# Reading a Binder Interface, One Mutation at a Time

The target is a DUF6429 domain-containing protein from bacteria, and the binder is a small protein of three helices joined by loops.

Target sequence: MNYDEDKIDDYTLALLYLVTHGRHEGMGARACKGFDWDTLNRLHDKGYLSNPVGKAKSVGMTEEGFLKAKELFERYFAKEEDKIIPLPKFTPAARKRWEQVPEWARKEIVEAVWCTRCRIGVPLLLREGKMIGRSLVLRGTCKKCGSEVARVIEPADE

Starting binder: NKIKAIREQLEDIRKISDKEDFIKEIESFFESYKSEIKSLKESLKKFAQDILDIAFTLFSGEDDSTLLEFRNSIMKMLRKNGLSLNQ

In silico complex, binder last:
């Protein structure tokens, strides 16, 4: 049988990301062994794994290997809707106002917006931002049911 | 028992999908419980945010000037009752 070994290597590396443990940024990671020996050796030769030979039940991933594994995992296994997420459309004024919000607050804001269909706070899939008067209005969809939701951010002093 | 009535009415307001009923019920709530709202200011902060967000969801098809009028009306009611969305 003729097989595309580079494709096998890429898919195997992507699956190693799924079983990663012991991750420290800049230091690579560990992953559970359980894949084809020739494939692990080729990934080692490509610089993505530390030497896989031995009795250990896990294999070392180099920092480059971990980052590549993450990239390939997201490329191959992200749901189609997640792969085609358009960048949010911000007017220039809205972008400036939104960027003034601290990162921690931006995260809290988009994680709990009232959905009128689900009748609970839900994560927002942000699609646009614009100014209505002095108010920043974020619009998007409920990540649970897909209905439209909005979040209004008022200016600080009024 | 008044706190329970307030909580029940707040939950009912959150579930309104008709544009006119939503605004009418918000106005009625603030008129009915004006003094209680001042004493419950902190616990109503989330409700105040929710009604503004719900208004912009329900009126999403309106033009910007109409949305601004709704925002101003809601913010006026909130301010009259000592509620603020600023942190």
């Amino acid at each position: 049988m003729n097989y595309d070994e580079d494709k096998i290597d890429d898919y195997t590396l992507a699956l190693l990301y799924l079983v990663t443990h012991g991750r420290h940024e800049g230091m690579g990671a560990r992953a559970c062994k359980g894949f084809d020996w020739d494939t692990l050796n080729r990934l080692h030769d490509k610089g993505y794994l530390s030497n896989p030979v031995g009795k250990a039940k896990s294999v070392g991933m180099t920092e480059e290997g971990f980052l590549k594994a993450k990239e390939l995992f997201e490329r191959y296994f992200a749901k189609e809707e997640d792969k085609i997420i358009p960048l949010p459309k911000f007017t220039p004024a809205a972008r400036k106002r939104w960027e003034q919000v601290p990162e921690w607050a931006r995260k809290e804001i988009v994680e709990a917006v009232w959905c009128t269909r689900c009748r609970i706070g839900v994560p927002l899939l942000l699609r646009e931002g614009k100014m209505i008067g002095r108010s920043l209005v974020l619009r998007g969809t409920c990540k649970k049911c897909g209905s439209e939701v909005a979040r209004v951010i008022e200016p600080a002093d009024e | 028992n008044k706190i329970k009535a307030i909580r029940e009415q707040l939950e009912d307001i959150r579930k309104i999908s008709d544009k006119e009923d939503f605004i009418k019920e918000i106005e009625s709530f603030f008129e009915s419980y004006k003094s209680e709202i001042k004493s419950l200011k902190e616990s109503l902060k989330k409700f105040a945010q929710d009604i503004l967000d719900i208004a912009f969801t329900l009126f999403s098809g309106e033009d910007d000037s109409t949305l601004l009028e709704f925002r101003n009306s809601i913010m006026k009611m909130l301010r009259k009752n000592g509620l603020s969305l600023n942190q």

The starting design lays helix 2 and helix 3 against a group of target strands. From helix 2, L52, I54 and F56 supply greasy contacts, reaching target residues such as W114, I132, V137 and V152. Around them, the side chains of Q49 and D53 hydrogen-bond to the backbone of target V152, T57 does the same to the backbone of A150, and D53 also forms a salt bridge with R151. On helix 3, L67 and L68 cover target I132, while D64 pairs with K130 and R71 with E154. The binder's first loop lies near target W114 and R119, where K15 brings one positive charge close to another.

Both the structures and the outcomes below are computed: each effect comes from comparing how a structure prediction model rates the interfaces, and nothing here has been measured. The starting design is the first baseline.

## Helix 2 and the loops beyond it

Round 1 pairs L52W with I54L, both on helix 2. The entry for this variant carries the predicted verdict of an impaired binder, so the baseline stays. In the baseline, L52 rests on target V152 and E154, and I54 on W114 and T116. The model gives no trustworthy placement for the new side chains. Tryptophan is much bulkier than leucine, so crowding at position 52 is a plausible cause, but the two mutations are not separated.

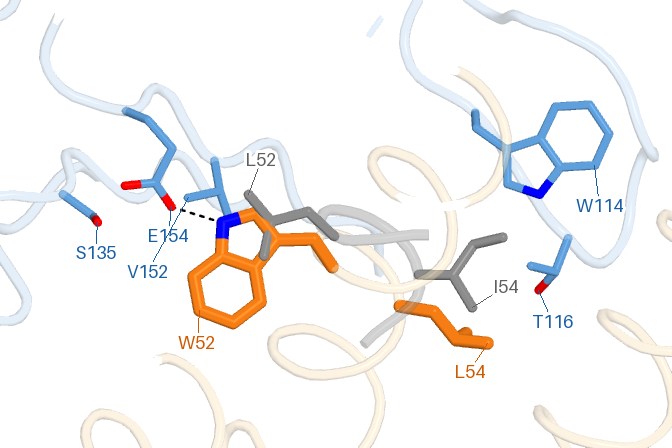
Close-up of L52W and I54L with target residues W114, T116, S135, V152 and E154; the old side chains are gray, the new ones orange and the target's residues blue. Throughout, dashed lines are the polar contacts of just the one model drawn; the text counts only contacts that most of the models share.

Round 2 combines L40G and S60A, both in loops. Against the target, the pair makes for a better binder by prediction, and it becomes the new baseline. L40 has no lasting contact with the target before or after. S60 only grazes target R139 and E148, and A60 grazes R139 alone. Elsewhere, binder E11 gains a salt bridge with target R119, while R14 leaves W114, K15 leaves R119 and D64 leaves I132. This mix of gains and losses does not explain the improvement.

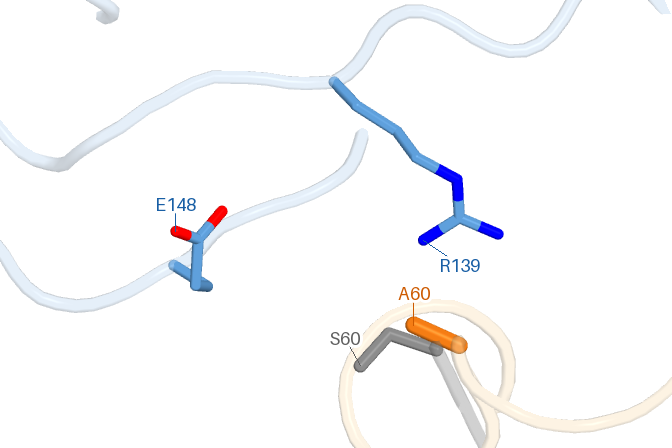
Close-up of S60A with target residues R139 and E148.

## Helix 3 and its partner, helix 2

Round 3 tests L67F on helix 3 with N86S near the binder's end. The predicted verdict is a large loss, and the baseline is kept. L67 sits on target I132, whereas N86 makes only slight contact with A156. The variant's pose is too uncertain to show where F67 or S86 goes. Phenylalanine is larger than leucine and may not fit the same space, though N86S could also contribute.

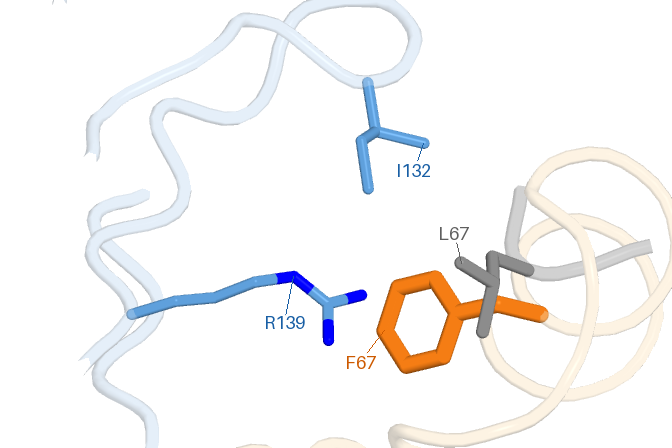
Close-up of L67F with target residues I132 and R139.

Round 4 brings D53R on helix 2 and M75Q on helix 3. If both are applied, binding is predicted to go down sharply, so the baseline does not change. D53 has a demanding job: its side chain pairs with target R151, hydrogen-bonds to the backbone of V152 and also touches A150. M75 rests on E154. No reliable new contacts can be read, but arginine at 53 would put a positive charge where a negative one had met R151, which probably hurts.

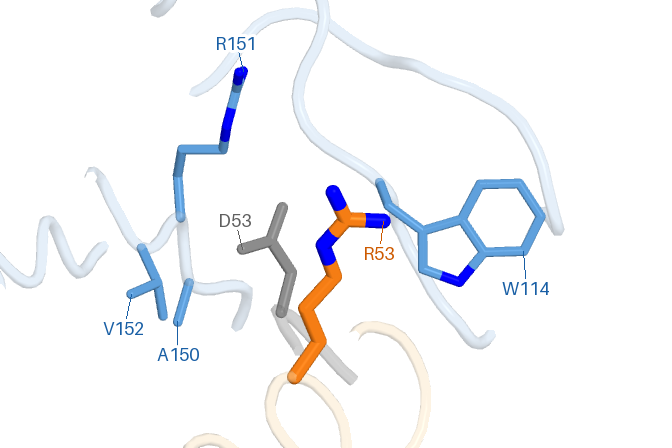
Close-up of D53R with target residues W114, A150, R151 and V152.

Round 5 joins T57F on helix 2 to R71Y on helix 3. With both applied, contact with the target should weaken greatly, according to the model, and the baseline stands. T57 hydrogen-bonds through its side chain to the backbone of target A150, and R71 forms a salt bridge with E154. The replacements have no dependable pose. Phenylalanine's side chain cannot hydrogen-bond and tyrosine lacks arginine's positive charge, so either loss may matter.

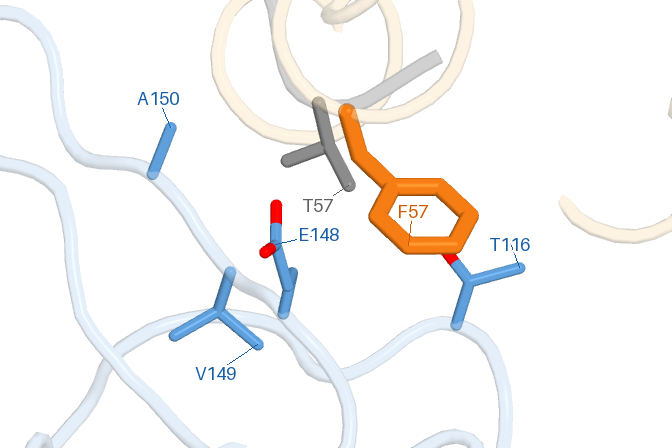
Close-up of T57F with target residues T116, E148, V149 and A150.

## The first loop, near R119

Round 6 changes E11K in the first loop and F70I on helix 3. The entry for this variant reads, as a prediction, improved binder, and the variant becomes the baseline. E11 had a salt bridge with target R119; K11 has no lasting target contact, and position 70 has none before or after. Simple charge pairing would argue against E11K, so the contacts leave this gain unexplained.

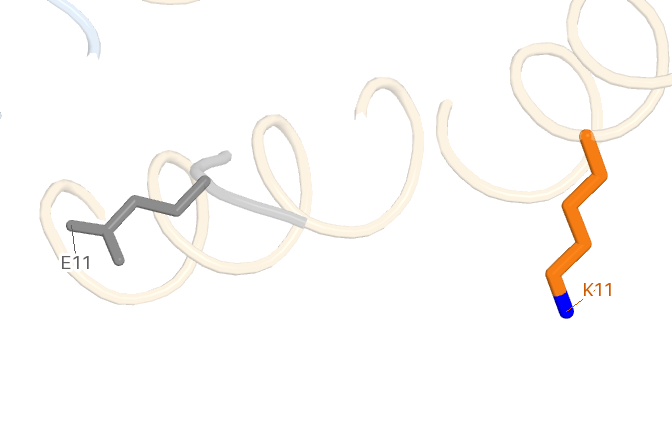
Close-up of E11K, with the old binder laid onto the new pose and no target residue close enough to be drawn.

## F56 and its neighbors

Round 7 applies S28D, L52K, F56V and D64W together. Against the target, the set makes for a much worse binder in the model's estimate, and the baseline remains. S28 is away from the interface, but the other three are not. L52 covers V152 and E154; F56 covers I132, V137 and V152, and its backbone hydrogen-bonds to R139; D64 pairs with K130. The new arrangement is unclear. Lost greasy surface at 52 and 56 and a lost charge at 64 could all contribute.

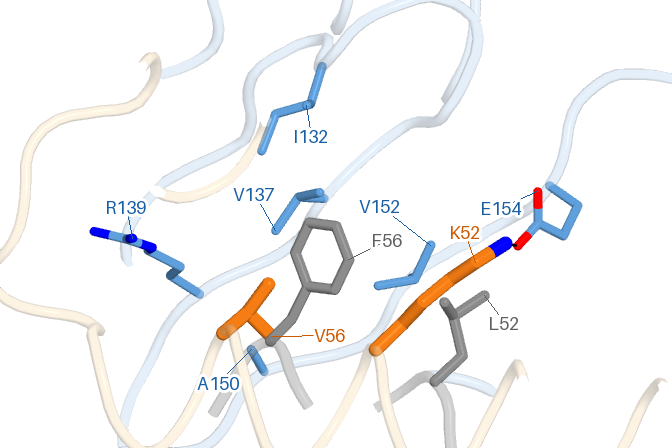
Close-up of F56V and L52K with target residues I132, V137, R139, A150, V152 and E154.

Round 8 places F56K beside L67V. The predicted verdict is another large loss, leaving the baseline in place. Both original residues touch target I132, and F56 also reaches V137 and V152. The variant has no dependable pose to compare. Lysine puts a charge into a greasy patch and valine is smaller than leucine, so both changes are suspects.

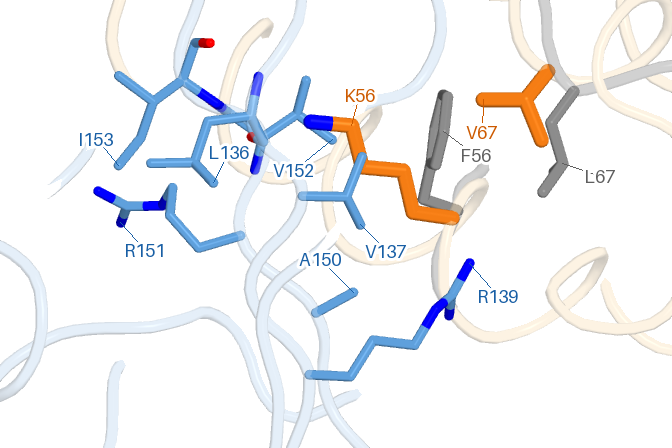
Close-up of F56K and L67V, with the variant laid onto the earlier design's pose, and target residues L136, V137, R139, A150, R151, V152 and I153.

Round 9 tries Q49D with F56V. If these are applied, predicted binding falls by a wide margin, and the baseline holds. Q49 lies on target R151 and hydrogen-bonds through its side chain to the backbone of V152. Where D49 and V56 settle is uncertain. Valine offers less surface than phenylalanine, which may leave the patch around V137 and V152 poorly covered, but Q49D clouds the reading.

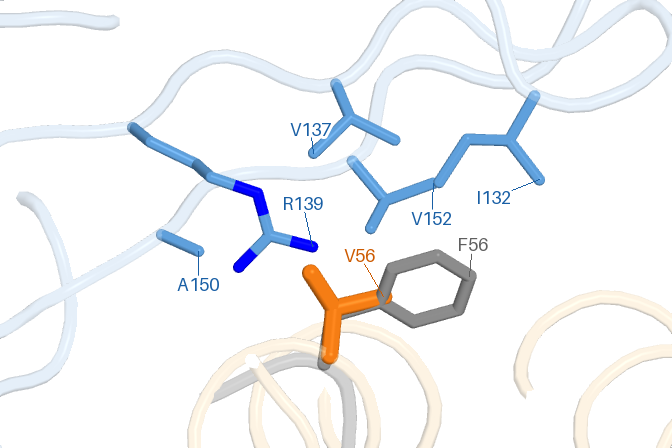
Close-up of F56V with target residues I132, V137, R139, A150 and V152.

## The rim of helices 2 and 3

Round 10 combines Q49L, D50Q, L68Y and R71K. When all four are applied, contact with the target is predicted to weaken greatly, so the baseline is unchanged. Here the new contacts can be read. Q50 stays on target W114, and Y68 keeps I132 while adding G133. L49, however, loses its hold on R151 and V152, and K71 touches S135 but no longer pairs with E154 and E158. L52 also leaves E154, and L67 leaves I132. The lost polar contacts at 49 and 71 fit the result, without showing which matters more.

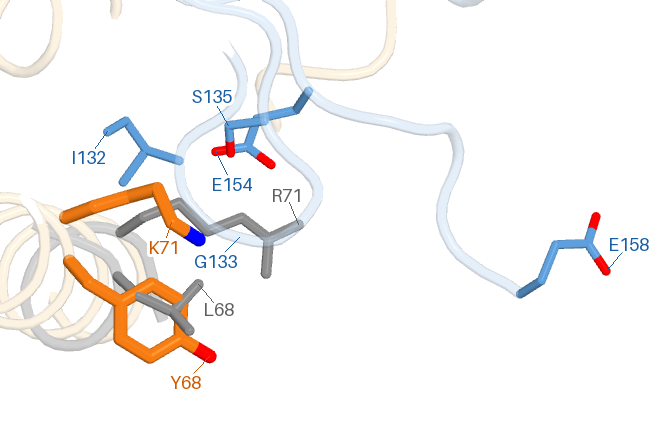
Close-up of R71K and L68Y with target residues I132, G133, S135, E154 and E158.

## The first loop and the outer faces

Round 11 makes E8D, K24S, S28D and K46E. The entry's predicted verdict is improved binder, and this design is now the baseline. None of the four original residues has a lasting target contact, and afterward only D8 comes near, brushing R119. The visible gains are in unmutated loop residues: I6 settles on target W114, and Q9 hydrogen-bonds to W114 and to the backbone of T116. M75 loses E154. The new loop contacts may account for the gain, but no single mutation can be credited.

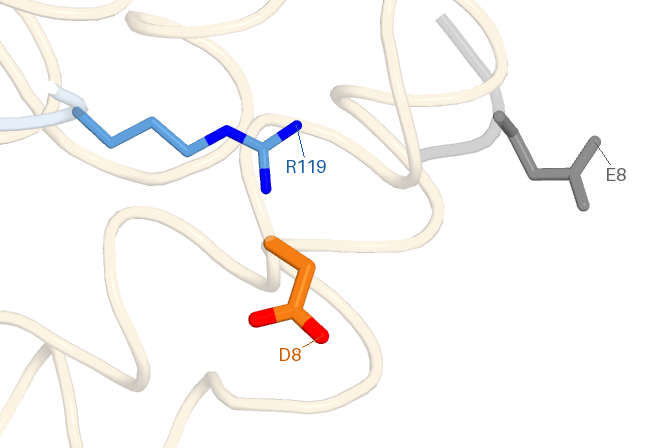
Close-up of E8D, with the old binder laid onto the new pose and target residue R119.

Round 12 tests Q9L in the first loop and S65E on helix 3. Against the target, this makes for a worse binder, the model predicts, and the baseline stays. Q9 loses its hydrogen bonds to W114 and the T116 backbone, along with its packing on T116 and R119. I13 and T57 also leave T116, while position 65 touches nothing either way. Leucine's side chain cannot hydrogen-bond, which is a likely reason for the drop.

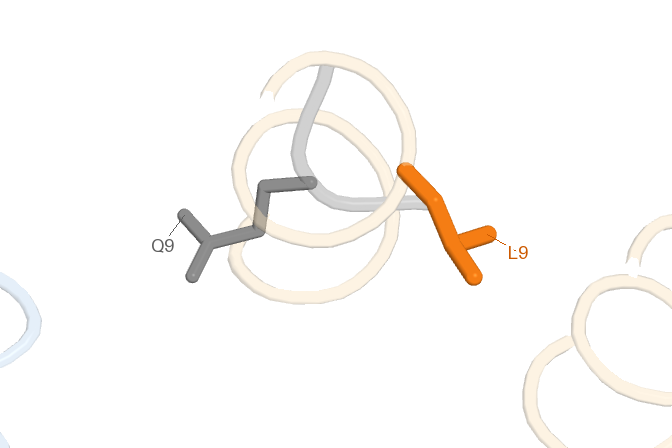
Close-up of Q9L, with the old binder laid onto the new pose and no target residue close enough to be drawn.

Round 13 pairs F22N on helix 1 with S73E on helix 3. The predicted verdict is a loss, and the baseline is retained. Neither position meets the target before or after. At a distance, though, I6 leaves W114 and Q9 loses its hydrogen bonds, while F29 moves onto W114. The weaker loop contacts fit the loss, but how these mutations would cause them is not visible.

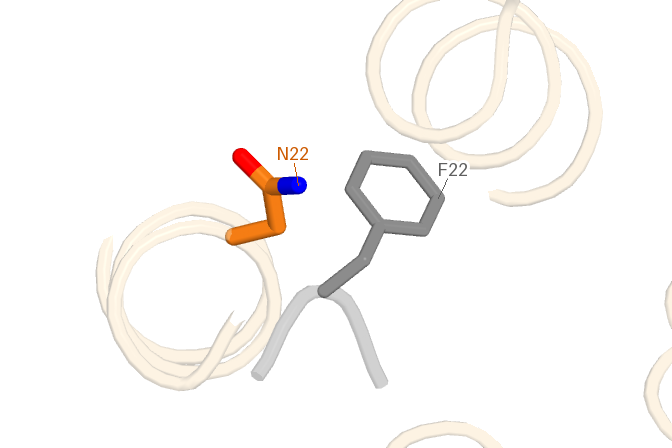
Close-up of F22N, with the old binder laid onto the new pose and no target residue close enough to be drawn.

## Loop and helices together

Round 14 sets I13V in the loop alongside R71K on helix 3. If both are applied, binding is predicted to stay about flat, so the baseline is not replaced. V13 gives up the contact I13 had with target T116. K71 keeps the salt bridge with E154 and also touches S135, while L52 leaves E154 and L68 leaves I132. Keeping a positive charge paired with E154 may help offset the losses.

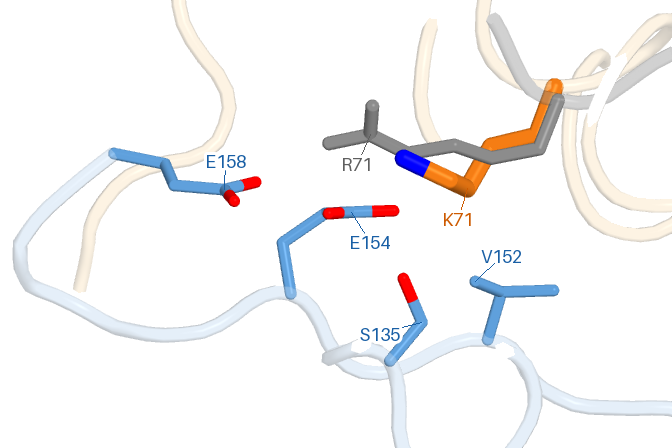
Close-up of R71K with target residues S135, V152, E154 and E158.

Round 15 puts Q9L together with D50N. When they are applied, contact with the target should weaken, by prediction, and the baseline stays. L9 again loses every contact Q9 had, while N50 remains on target W114. I6 and I13 let go of W114 and T116; L10 and R14 take up contacts with those same two residues, and K11 comes close to the like-charged R119. The lost hydrogen bonds at position 9 are again a reasonable suspect.

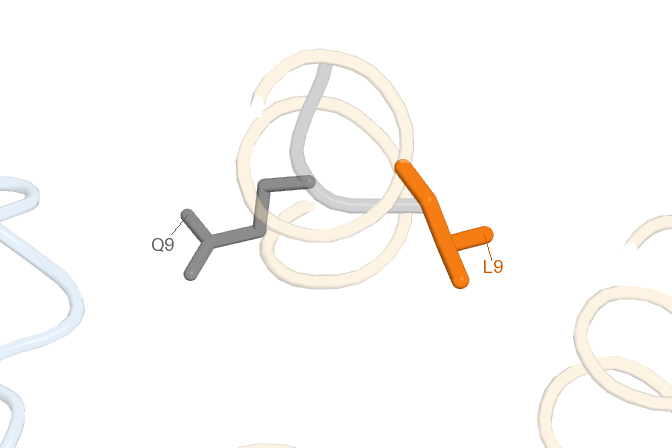
Close-up of Q9L, with the old binder laid onto the new pose and no target residue close enough to be drawn.

Round 16 joins E42Y to D50N, both on helix 2. The entry reads impaired binder, again a prediction, and the baseline stands. Position 42 is clear of the target throughout. This time N50 loses W114, I6 leaves it too, and Q9 loses its hydrogen bonds. R7 reaches W114, M75 reaches E154 and N86 reaches D157, but these do not appear to make up for the losses.

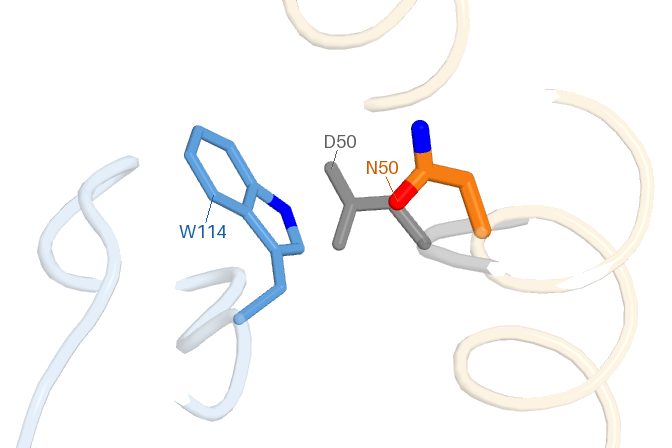
Close-up of D50N with target residue W114.

## The best design

The best design overall is the one from round 11. It carries L40G, S60A, E11K, F70I, E8D, K24S, S28D and K46E, and is predicted to bind far better than the start.

Best binder: NKIKAIRDQLKDIRKISDKEDFISEIEDFFESYKSEIKSGKESLKEFAQDILDIAFTLFAGEDDSTLLEIRNSIMKMLRKNGLSLNQ

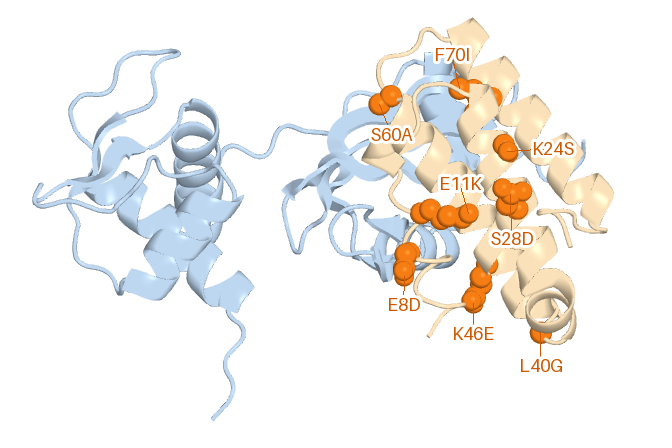
The whole final complex, with the target pale blue, the binder pale orange and the side chains that differ from the start shown as orange spheres.

## What this target wants from a binder

The predictions favor a greasy center with polar contacts around it. At 56, keep phenylalanine against V137 and V152: valine and lysine both come with large predicted losses, though always alongside other mutations. At 67, keep leucine on I132, since neither the larger phenylalanine nor the smaller valine appears in a successful variant. Leucine at 52 is also favored over tryptophan or lysine, with the same caution.

Around that center, match the target's charges and exposed backbone. An acid at 53 suits R151, and an acid at 64 suits K130. Threonine at 57 and glutamine at 49 can reach backbone groups that greasy replacements cannot. Position 71 wants a positive charge that actually meets E154: lysine holds level when it keeps that pairing, and appears in a large loss when it does not.

In the first loop, glutamine at 9 looks valuable beside W114 and T116, as both variants with leucine there fare worse. Aspartate at 50 is the safer choice near W114, although its replacements are never tested alone.

Avoid oversized side chains or stray charges in the greasy center, and avoid giving up polar partners at its edge. Look beyond the contacts too: several predicted gains come with mutations that barely meet the target, and their cause remains open.